# Antibody changes against a Bradyrhizobium DUF6538 protein

The target, a DUF6538 domain-containing protein from Bradyrhizobium: MHTMPYLIKNPAGTWCVQRKVPEKLQAAVARILGGKKPTQVYLKKSLATKDRREATRRAPHALADIDRTALAWFLVR

The starting antibody, each chain numbered sequentially: VH: QVQLVQSGAEVKKPGSSVKVSCKASGGTFNTYLYSWVRQAPGQGLEWMGGIIPIFEAANYAQKFQGRVTITADESTSTAYMELSSLRSEDTAVYYCARARIGPPLRLGGFDVWGQGTLVTVSS VL: AIRMTQSPSSVSASVGDRVTITCRASQGIDDYLAWYQQKPGRAPKLLISTASTLQSGVPSRFSGGGSGRGFTLTISSLQLEDFATYYCQQHYTAGYTFGQGTKVEIK

Modelled complex:
Amino acid sequence: MHTMPYLIKNPAGTWCVQRKVPEKLQAAVARILGGKKPTQVYLKKSLATKDRREATRRAPHALADIDRTALAWFLVR
Amino acid sequence: QVQLVQSGAEVKKPGSSVKVSCKASGGTFNTYLYSWVRQAPGQGLEWMGGIIPIFEAANYAQKFQGRVTITADESTSTAYMELSSLRSEDTAVYYCARARIGPPLRLGGFDVWGQGTLVTVSS
Amino acid sequence: AIRMTQSPSSVSASVGDRVTITCRASQGIDDYLAWYQQKPGRAPKLLISTASTLQSGVPSRFSGGGSGRGFTLTISSLQLEDFATYYCQQHYTAGYTFGQGTKVEIK
Repeated sequence: MHTMPYLIKNPAGTWCVQRKVPEKLQAAVARILGGKKPTQVYLKKSLATKDRREATRRAPHALADIDRTALAWFLVR
Repeated sequence: QVQLVQSGAEVKKPGSSVKVSCKASGGTFNTYLYSWVRQAPGQGLEWMGGIIPIFEAANYAQKFQGRVTITADESTSTAYMELSSLRSEDTAVYYCARARIGPPLRLGGFDVWGQGTLVTVSS
Repeated sequence: AIRMTQSPSSVSASVGDRVTITCRASQGIDDYLAWYQQKPGRAPKLLISTASTLQSGVPSRFSGGGSGRGFTLTISSLQLEDFATYYCQQHYTAGYTFGQGTKVEIK
């Protein structure tokens, strides 16, 4: 099946984009975000729309936001 | 020069709700942890909850779970805290504060604070 | 939630004194410990983050130490402007709990 793996719908029917967190960092992200699970597998951003076509138009900018955040959070020296 | 400017003081009756705003200026909004911390007269600091706006990832202290809602609006760089079912013991100064998350996932302390919003709950 | 316990609750001191405040966490928090100063009617001010990292503009007479569960804030030579209440806070995990505070008063 051909899919757009970065594009998902949340339980409320709103489209989101997601990026996988590197495995070694998933526990640290969960600790900061305070989720119920011990690891956070994905960083997710709402596209604030239930319309798939509008979601597709918004996705590139939202993914760039996640990628900038990941660079700022994960860049190790 | 990052600033957090909060909405003005409020007087409320028991059983009502209050919504306090916190507008950020002078920096990136959506990648910081924005938190709400309250202080009752003569008492210590109490963390209520916080949000990372880019992910709408809110977390709440157990004491306030079910009564507090924290939201953020990226377009106006503003965080909000709403506390419902107010009681007289909710009389306090409510602060917003932010913390940086830097590499590798090192959360800092709250380096910028709002001026505080006095909320008085009385009949 | 991680409990943070400060001691002492208050200290009476004179200008020039060395003051040490301790903070204990109910579990290990690595070095994710902050110290704040608060004067009456004002918002708290971050002095130290990550146990020992002095914030910009904070006088060098302030220093922090410790890791794991036990931490200290030291003021090497107390000044008039240092009479305030001091709070520790864990910034390790969501819950971001404060200690109960230590009031530093003029003797």

All structures and outcomes here are computed predictions, not measurements.

## Light-chain tyrosine 92 to threonine

Light-chain Tyr92 lies against target Arg31 and hydrogen-bonds to it through its backbone. Can a smaller threonine serve? The change is predicted to be harmless, although the antibody docks differently and Thr92 has no stable contact. The starting design remains the template.

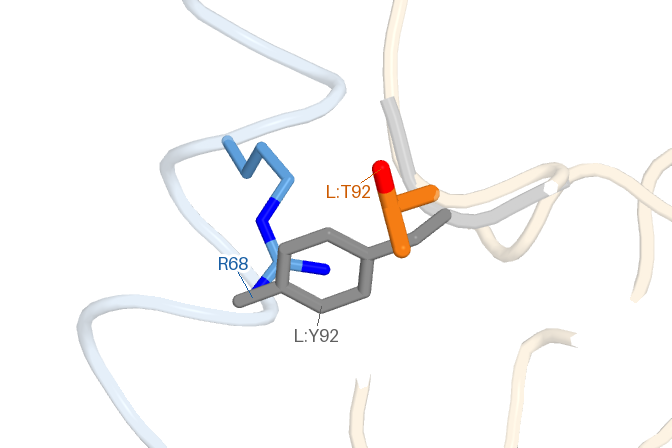
Light-chain Thr92 near target Arg68, with the old antibody overlaid on the new pose (old side chains gray, new orange, target blue). Each close-up shows one of several predicted models, with close polar atoms joined by dashes; only those that persist from model to model count as bonds in the text.

## Heavy-chain leucine 105 to methionine and leucine 107 to valine, light-chain alanine 94 to leucine

Heavy-chain Leu105 nestles among target Leu25, Ala28, Val29, Ile32, Trp73 and Phe74, while Leu107 makes no lasting contact. Light-chain Ala94 shares a backbone hydrogen bond with target Arg31. What if all three change but stay nonpolar?

The variant is predicted to boost binding and becomes the template. Met105 keeps those partners except Leu25, Val107 reaches Ile32, and Leu94 loses the bond. Fuller coverage of hydrophobic Ile32 may help, but no single change can be credited.

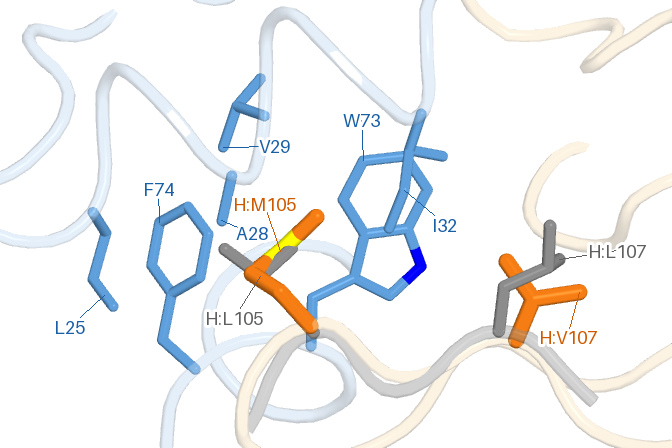
Heavy-chain Met105 and Val107 with target Ile32, Trp73 and neighbors.

## Heavy-chain threonine 31 to tyrosine, asparagine 59 to aspartate and isoleucine 101 to glutamate

Thr31 touches target Thr69, Asn59 hydrogen-bonds to the backbone of target Leu33, and Ile101 meets target Ile32 and Trp73. Is there room for a ring and two acids? The combination is predicted to be very harmful, leaving no reliable pose. Burying glutamate against hydrophobic residues is one plausible cause.

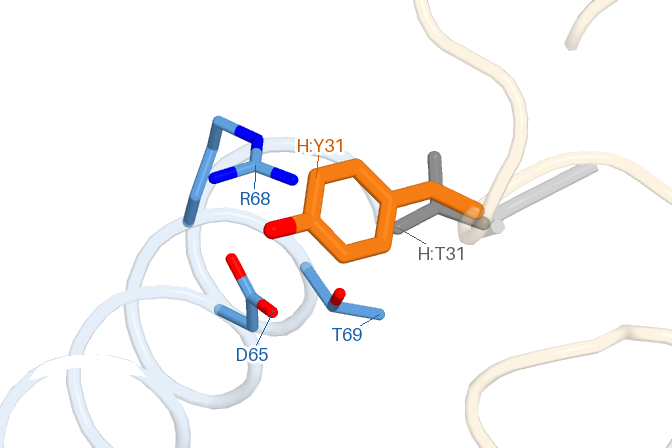
Heavy-chain Tyr31 overlaid on the earlier pose, near target Asp65, Arg68 and Thr69.

## Heavy-chain valine 107 to arginine

Val107 rests on target Ile32. Would a long, charged side chain fit? Arginine is predicted to diminish binding sharply, and no dependable pose emerges. Its charge probably suits neither oily Ile32 nor the positive Arg31 next door.

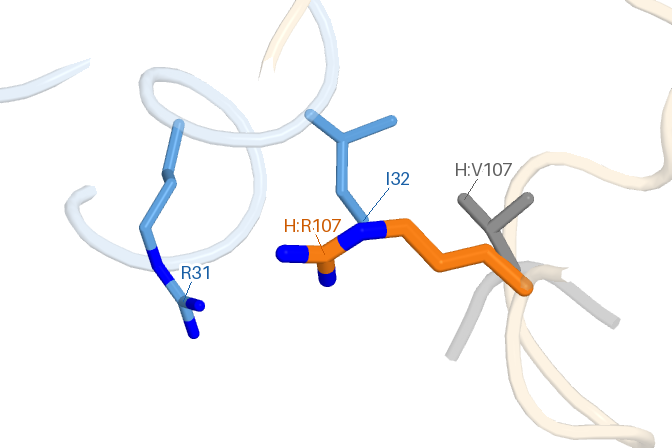
Heavy-chain Arg107 with target Arg31 and Ile32.

## Heavy-chain isoleucine 101 to lysine, glycine 102 to valine and proline 103 to leucine

In the third heavy-chain loop, Ile101 contacts target Ile32 and Trp73, Gly102 grazes Ala72 and Trp73, and Pro103 covers Leu75 and Val76. Can this stretch be rebuilt? Doing so is predicted to be severely harmful, with docking left uncertain. Lysine brings charge to a nonpolar surface, and replacing glycine and proline may reshape the loop.

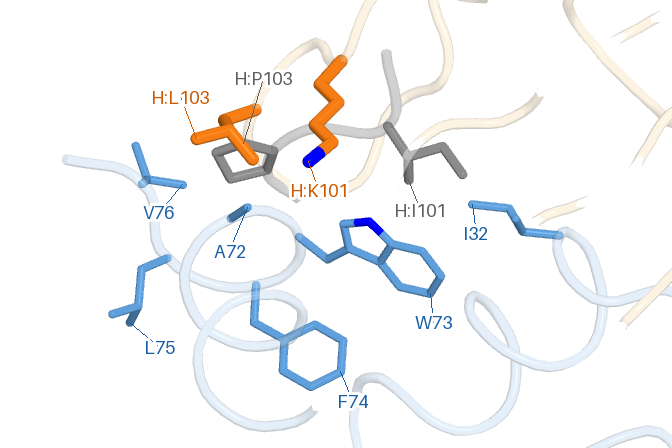
Heavy-chain Lys101 and Leu103 overlaid on the earlier pose, near target Ile32 and Ala72 through Val76.

## Heavy-chain asparagine 30 to tyrosine and isoleucine 101 to alanine, light-chain leucine 94 to valine

Heavy-chain Asn30 skims target Lys45 and Asp65, and Ile101 contacts Ile32 and Trp73. Light-chain Leu94 brushes target Arg31, Ile32 and Gly34. How do these uncharged replacements fare? Together they are predicted to diminish binding greatly, yielding no trustworthy pose. Lost packing at 101 could contribute, though that position never changes alone.

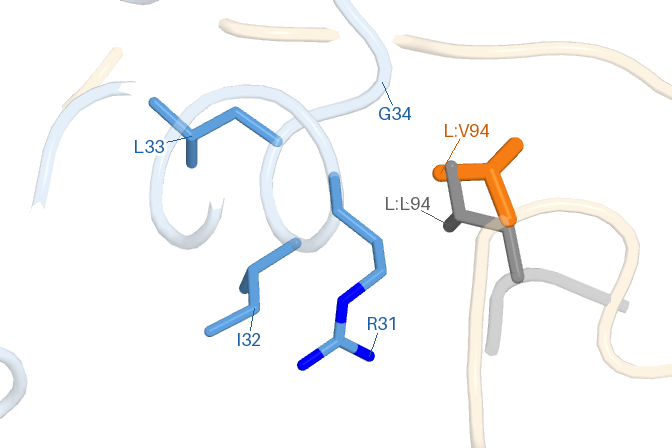
Light-chain Val94 with target Arg31 through Gly34.

## Light-chain leucine 94 to lysine

Leu94 only brushes target Arg31, Ile32 and Gly34. What does a positive charge do here? Lysine is predicted to be helpful, and this variant becomes the template.

Lys94 itself just grazes Arg31 and Gly34. Elsewhere, heavy-chain Ile52, Pro103 and Pro104 gain contact with target Leu33, Phe74 and Val76, respectively, while Ile101 loses Ile32. Heavy-chain Glu74 also stops crowding the like-charged target Asp65. The benefit may therefore be indirect.

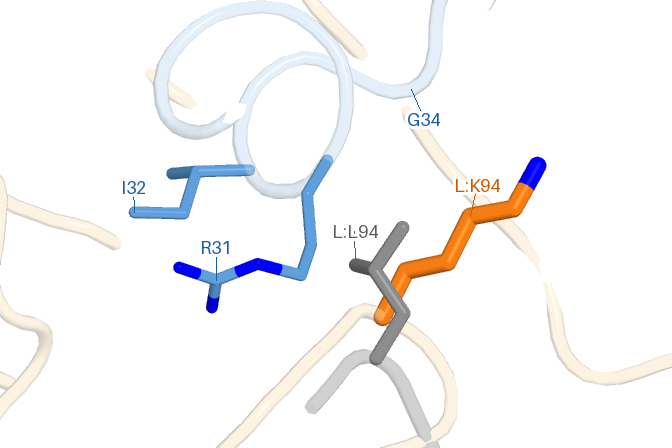
Light-chain Lys94 with target Arg31, Ile32 and Gly34.

## Heavy-chain phenylalanine 55 to aspartate

Phe55, in the second heavy-chain loop, sits among target Leu43, Lys44, Ile66, Thr69 and Trp73. Could an acid exploit that lysine? Aspartate is predicted to be very harmful, and no credible pose forms. Any attraction probably cannot repay the loss of the ring's packing.

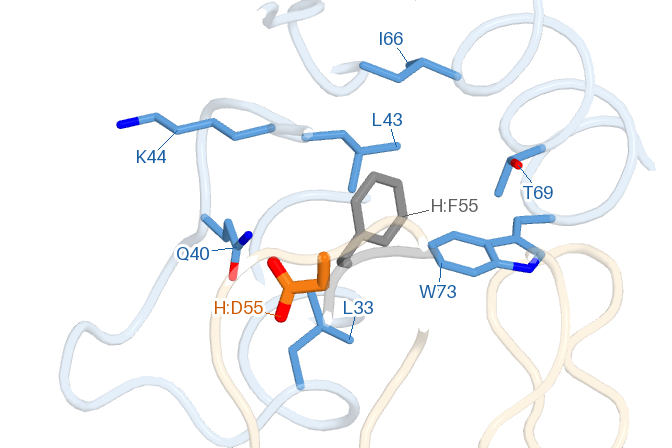
Heavy-chain Asp55 with target Leu43, Lys44, Ile66, Trp73 and neighbors.

## Heavy-chain tyrosine 34 to isoleucine and proline 103 to alanine, light-chain lysine 94 to alanine

Heavy-chain Tyr34 has no stable contact, whereas Pro103 spans target Phe74, Leu75 and Val76. Light-chain Lys94 grazes target Arg31 and Gly34. What follows when all three shrink?

The variant is predicted to diminish binding, and the pose shifts. Ile34 remains out of contact. Ala103 and Ala94 form backbone hydrogen bonds with target Ala72 and Arg31, but Ala103 packs only against Leu75. The new bonds apparently do not offset the losses.

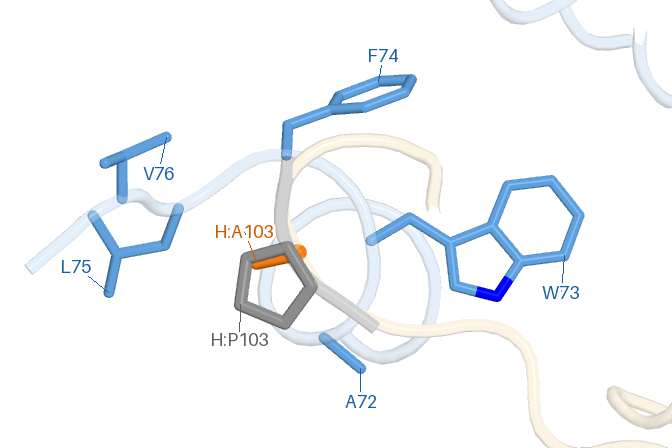
Heavy-chain Ala103 with target Ala72 through Val76.

## Heavy-chain glycine 102 to leucine, proline 104 to aspartate and methionine 105 to leucine

Gly102 skims target Ala72 and Trp73, Pro104 touches Val76, and Met105 fills the patch around Ile32 and Phe74. Will the loop accept these replacements? They are predicted to be strongly harmful. In a different pose, Leu102 has no lasting partner, Asp104 grazes target Thr69, and Leu105 moves toward Leu43 and Leu71. Leucine occupied the original patch in the starting design, so suspicion falls on the other changes.

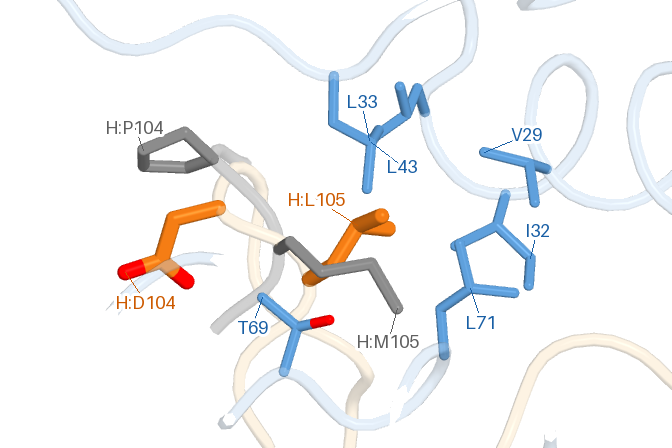
Heavy-chain Asp104 and Leu105 near target Val29, Leu43 and Thr69, with the old antibody overlaid on the new pose.

## Light-chain glycine 95 to lysine

Gly95 has no stable contact with the target. Is it free to vary? Lysine is predicted to diminish binding greatly. The antibody docks differently, with Lys95 also out of contact. Contacts do not explain this; the loop may need glycine's flexibility.

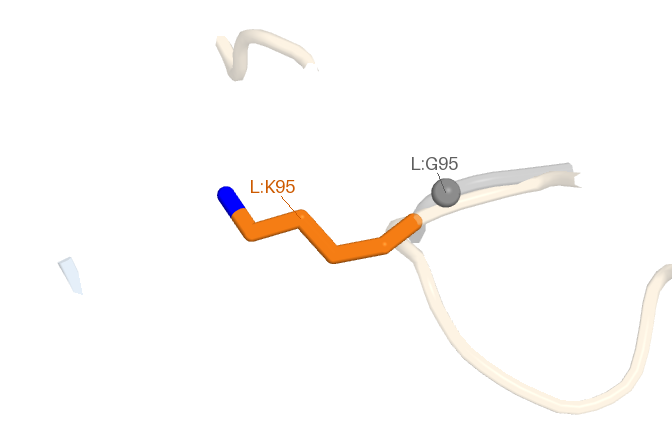
Light-chain Lys95, with the old antibody overlaid on the new pose and no target residue close enough to draw.

## Heavy-chain proline 104 to serine

Pro104 leans on target Val76. Can a small polar residue stand in? Serine is predicted to be harmful. The pose changes, and Ser104 merely brushes target Leu33 and Thr69. Proline likely supplies both nonpolar contact and loop stiffness.

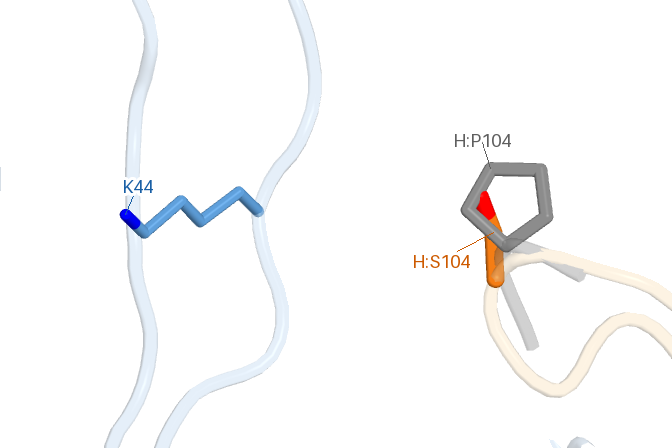
Heavy-chain Ser104 near target Lys44, with the old antibody overlaid on the new pose.

## Heavy-chain isoleucine 54 to glutamine

Ile54 lies against target Asp65. Would a polar neighbor suit that acid better? The change is predicted to diminish binding steeply. The antibody reorients, placing Gln54 against target Ala28, Arg31 and Ile32. Isoleucine's branched shape may help seat the loop, though its single partner explains little.

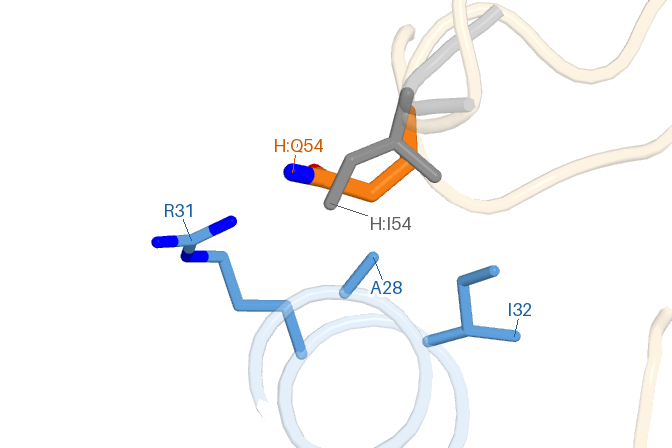
Heavy-chain Gln54 with target Ala28, Arg31 and Ile32, with the old antibody overlaid on the new pose.

## Heavy-chain phenylalanine 55 to glycine

Phe55 bridges target Leu43 and Lys44 to Ile66, Thr69 and Trp73. What happens without a side chain? Removing it is predicted to be very harmful. In a new pose, Gly55 only skims target Phe74 and Arg77, suggesting that the ring anchors the antibody.

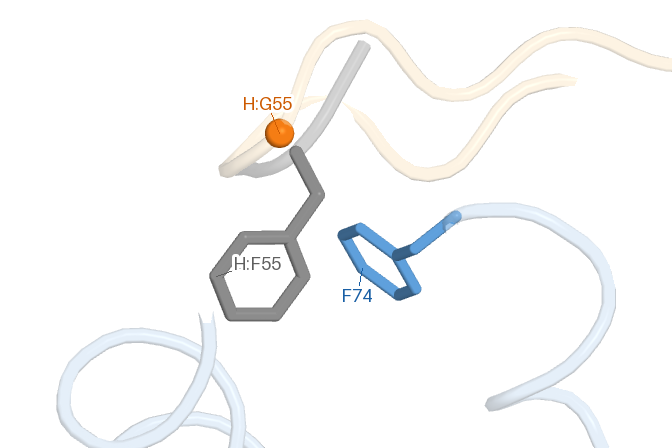
Heavy-chain Gly55 near target Phe74, with the old antibody overlaid on the new pose.

## Heavy-chain phenylalanine 55 to tyrosine

Phe55 holds its ring between target Leu43, Ile66 and Trp73. Does adding a hydroxyl matter? Tyrosine is predicted to diminish binding heavily. The pose shifts, and Tyr55 lands in the patch around target Val29, Ile32 and Phe74, previously Met105's site. The original pocket may lack room or a partner for the hydroxyl.

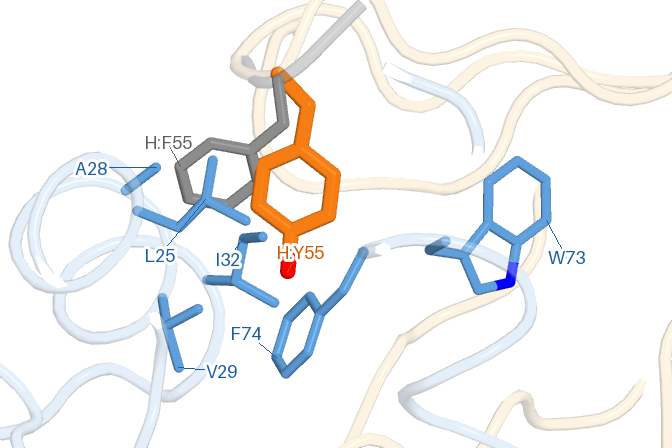
Heavy-chain Tyr55 with target Val29, Ile32, Phe74 and neighbors, with the old antibody overlaid on the new pose.

## Heavy-chain asparagine 59 to aspartate, proline 104 to alanine and methionine 105 to phenylalanine

Asn59 bonds to the backbone of target Leu33, Pro104 touches Val76, and Met105 packs around Ile32 while its backbone bonds to Trp73. How does this trio fare? It is predicted to be highly harmful. The antibody docks elsewhere, with Asp59 on target Trp73 and Val76, Ala104 barely reaching Lys44, and Phe105 near Ile32 and Leu43. Blame is uncertain, but every variant lacking Pro104 changes pose.

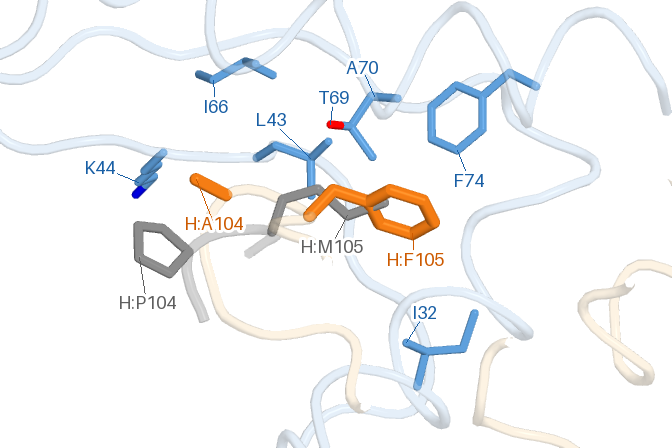
Heavy-chain Ala104 and Phe105 near target Ile32, Leu43 and Lys44, with the old antibody overlaid on the new pose.

## What the target asks of a binder

The best design carries heavy-chain Met105 and Val107 and light-chain Lys94. It is predicted to bind far better than the start, with moderate confidence in its interface.

Its sequence: VH: QVQLVQSGAEVKKPGSSVKVSCKASGGTFNTYLYSWVRQAPGQGLEWMGGIIPIFEAANYAQKFQGRVTITADESTSTAYMELSSLRSEDTAVYYCARARIGPPMRVGGFDVWGQGTLVTVSS VL: AIRMTQSPSSVSASVGDRVTITCRASQGIDDYLAWYQQKPGRAPKLLISTASTLQSGVPSRFSGGGSGRGFTLTISSLQLEDFATYYCQQHYTKGYTFGQGTKVEIK

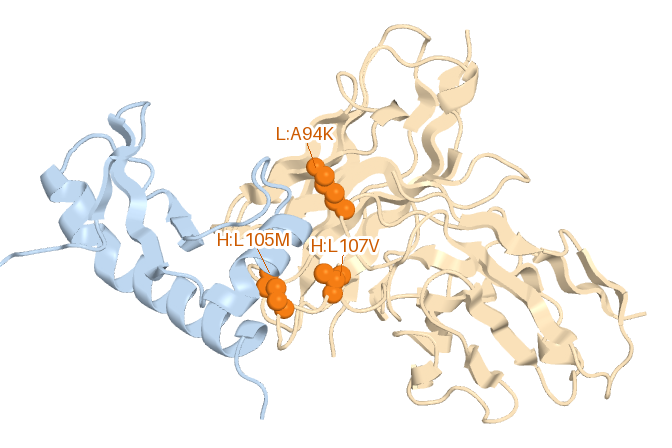
The final complex, target pale blue and antibody pale orange, with changed side chains as orange spheres.

The predictions favor nonpolar anchors on either side of target Trp73: heavy-chain Phe55 toward Leu43 and Ile66, and a flexible, aliphatic Met105 toward Val29, Ile32 and Phe74. They also favor keeping heavy-chain Ile54, Ile101, Val107 and prolines 103 and 104, although the evidence for 101 and 103 comes only from combined changes.

Polar contacts line the modelled rim, where heavy-chain Glu74 pairs with target Lys45 and light-chain Tyr92 and Thr93 hydrogen-bond with target Arg31. Lysine is favored at light-chain 94 but not in place of the neighboring Gly95. Above all, the predictions argue against charging the hydrophobic contacts or altering the ring of heavy-chain Phe55.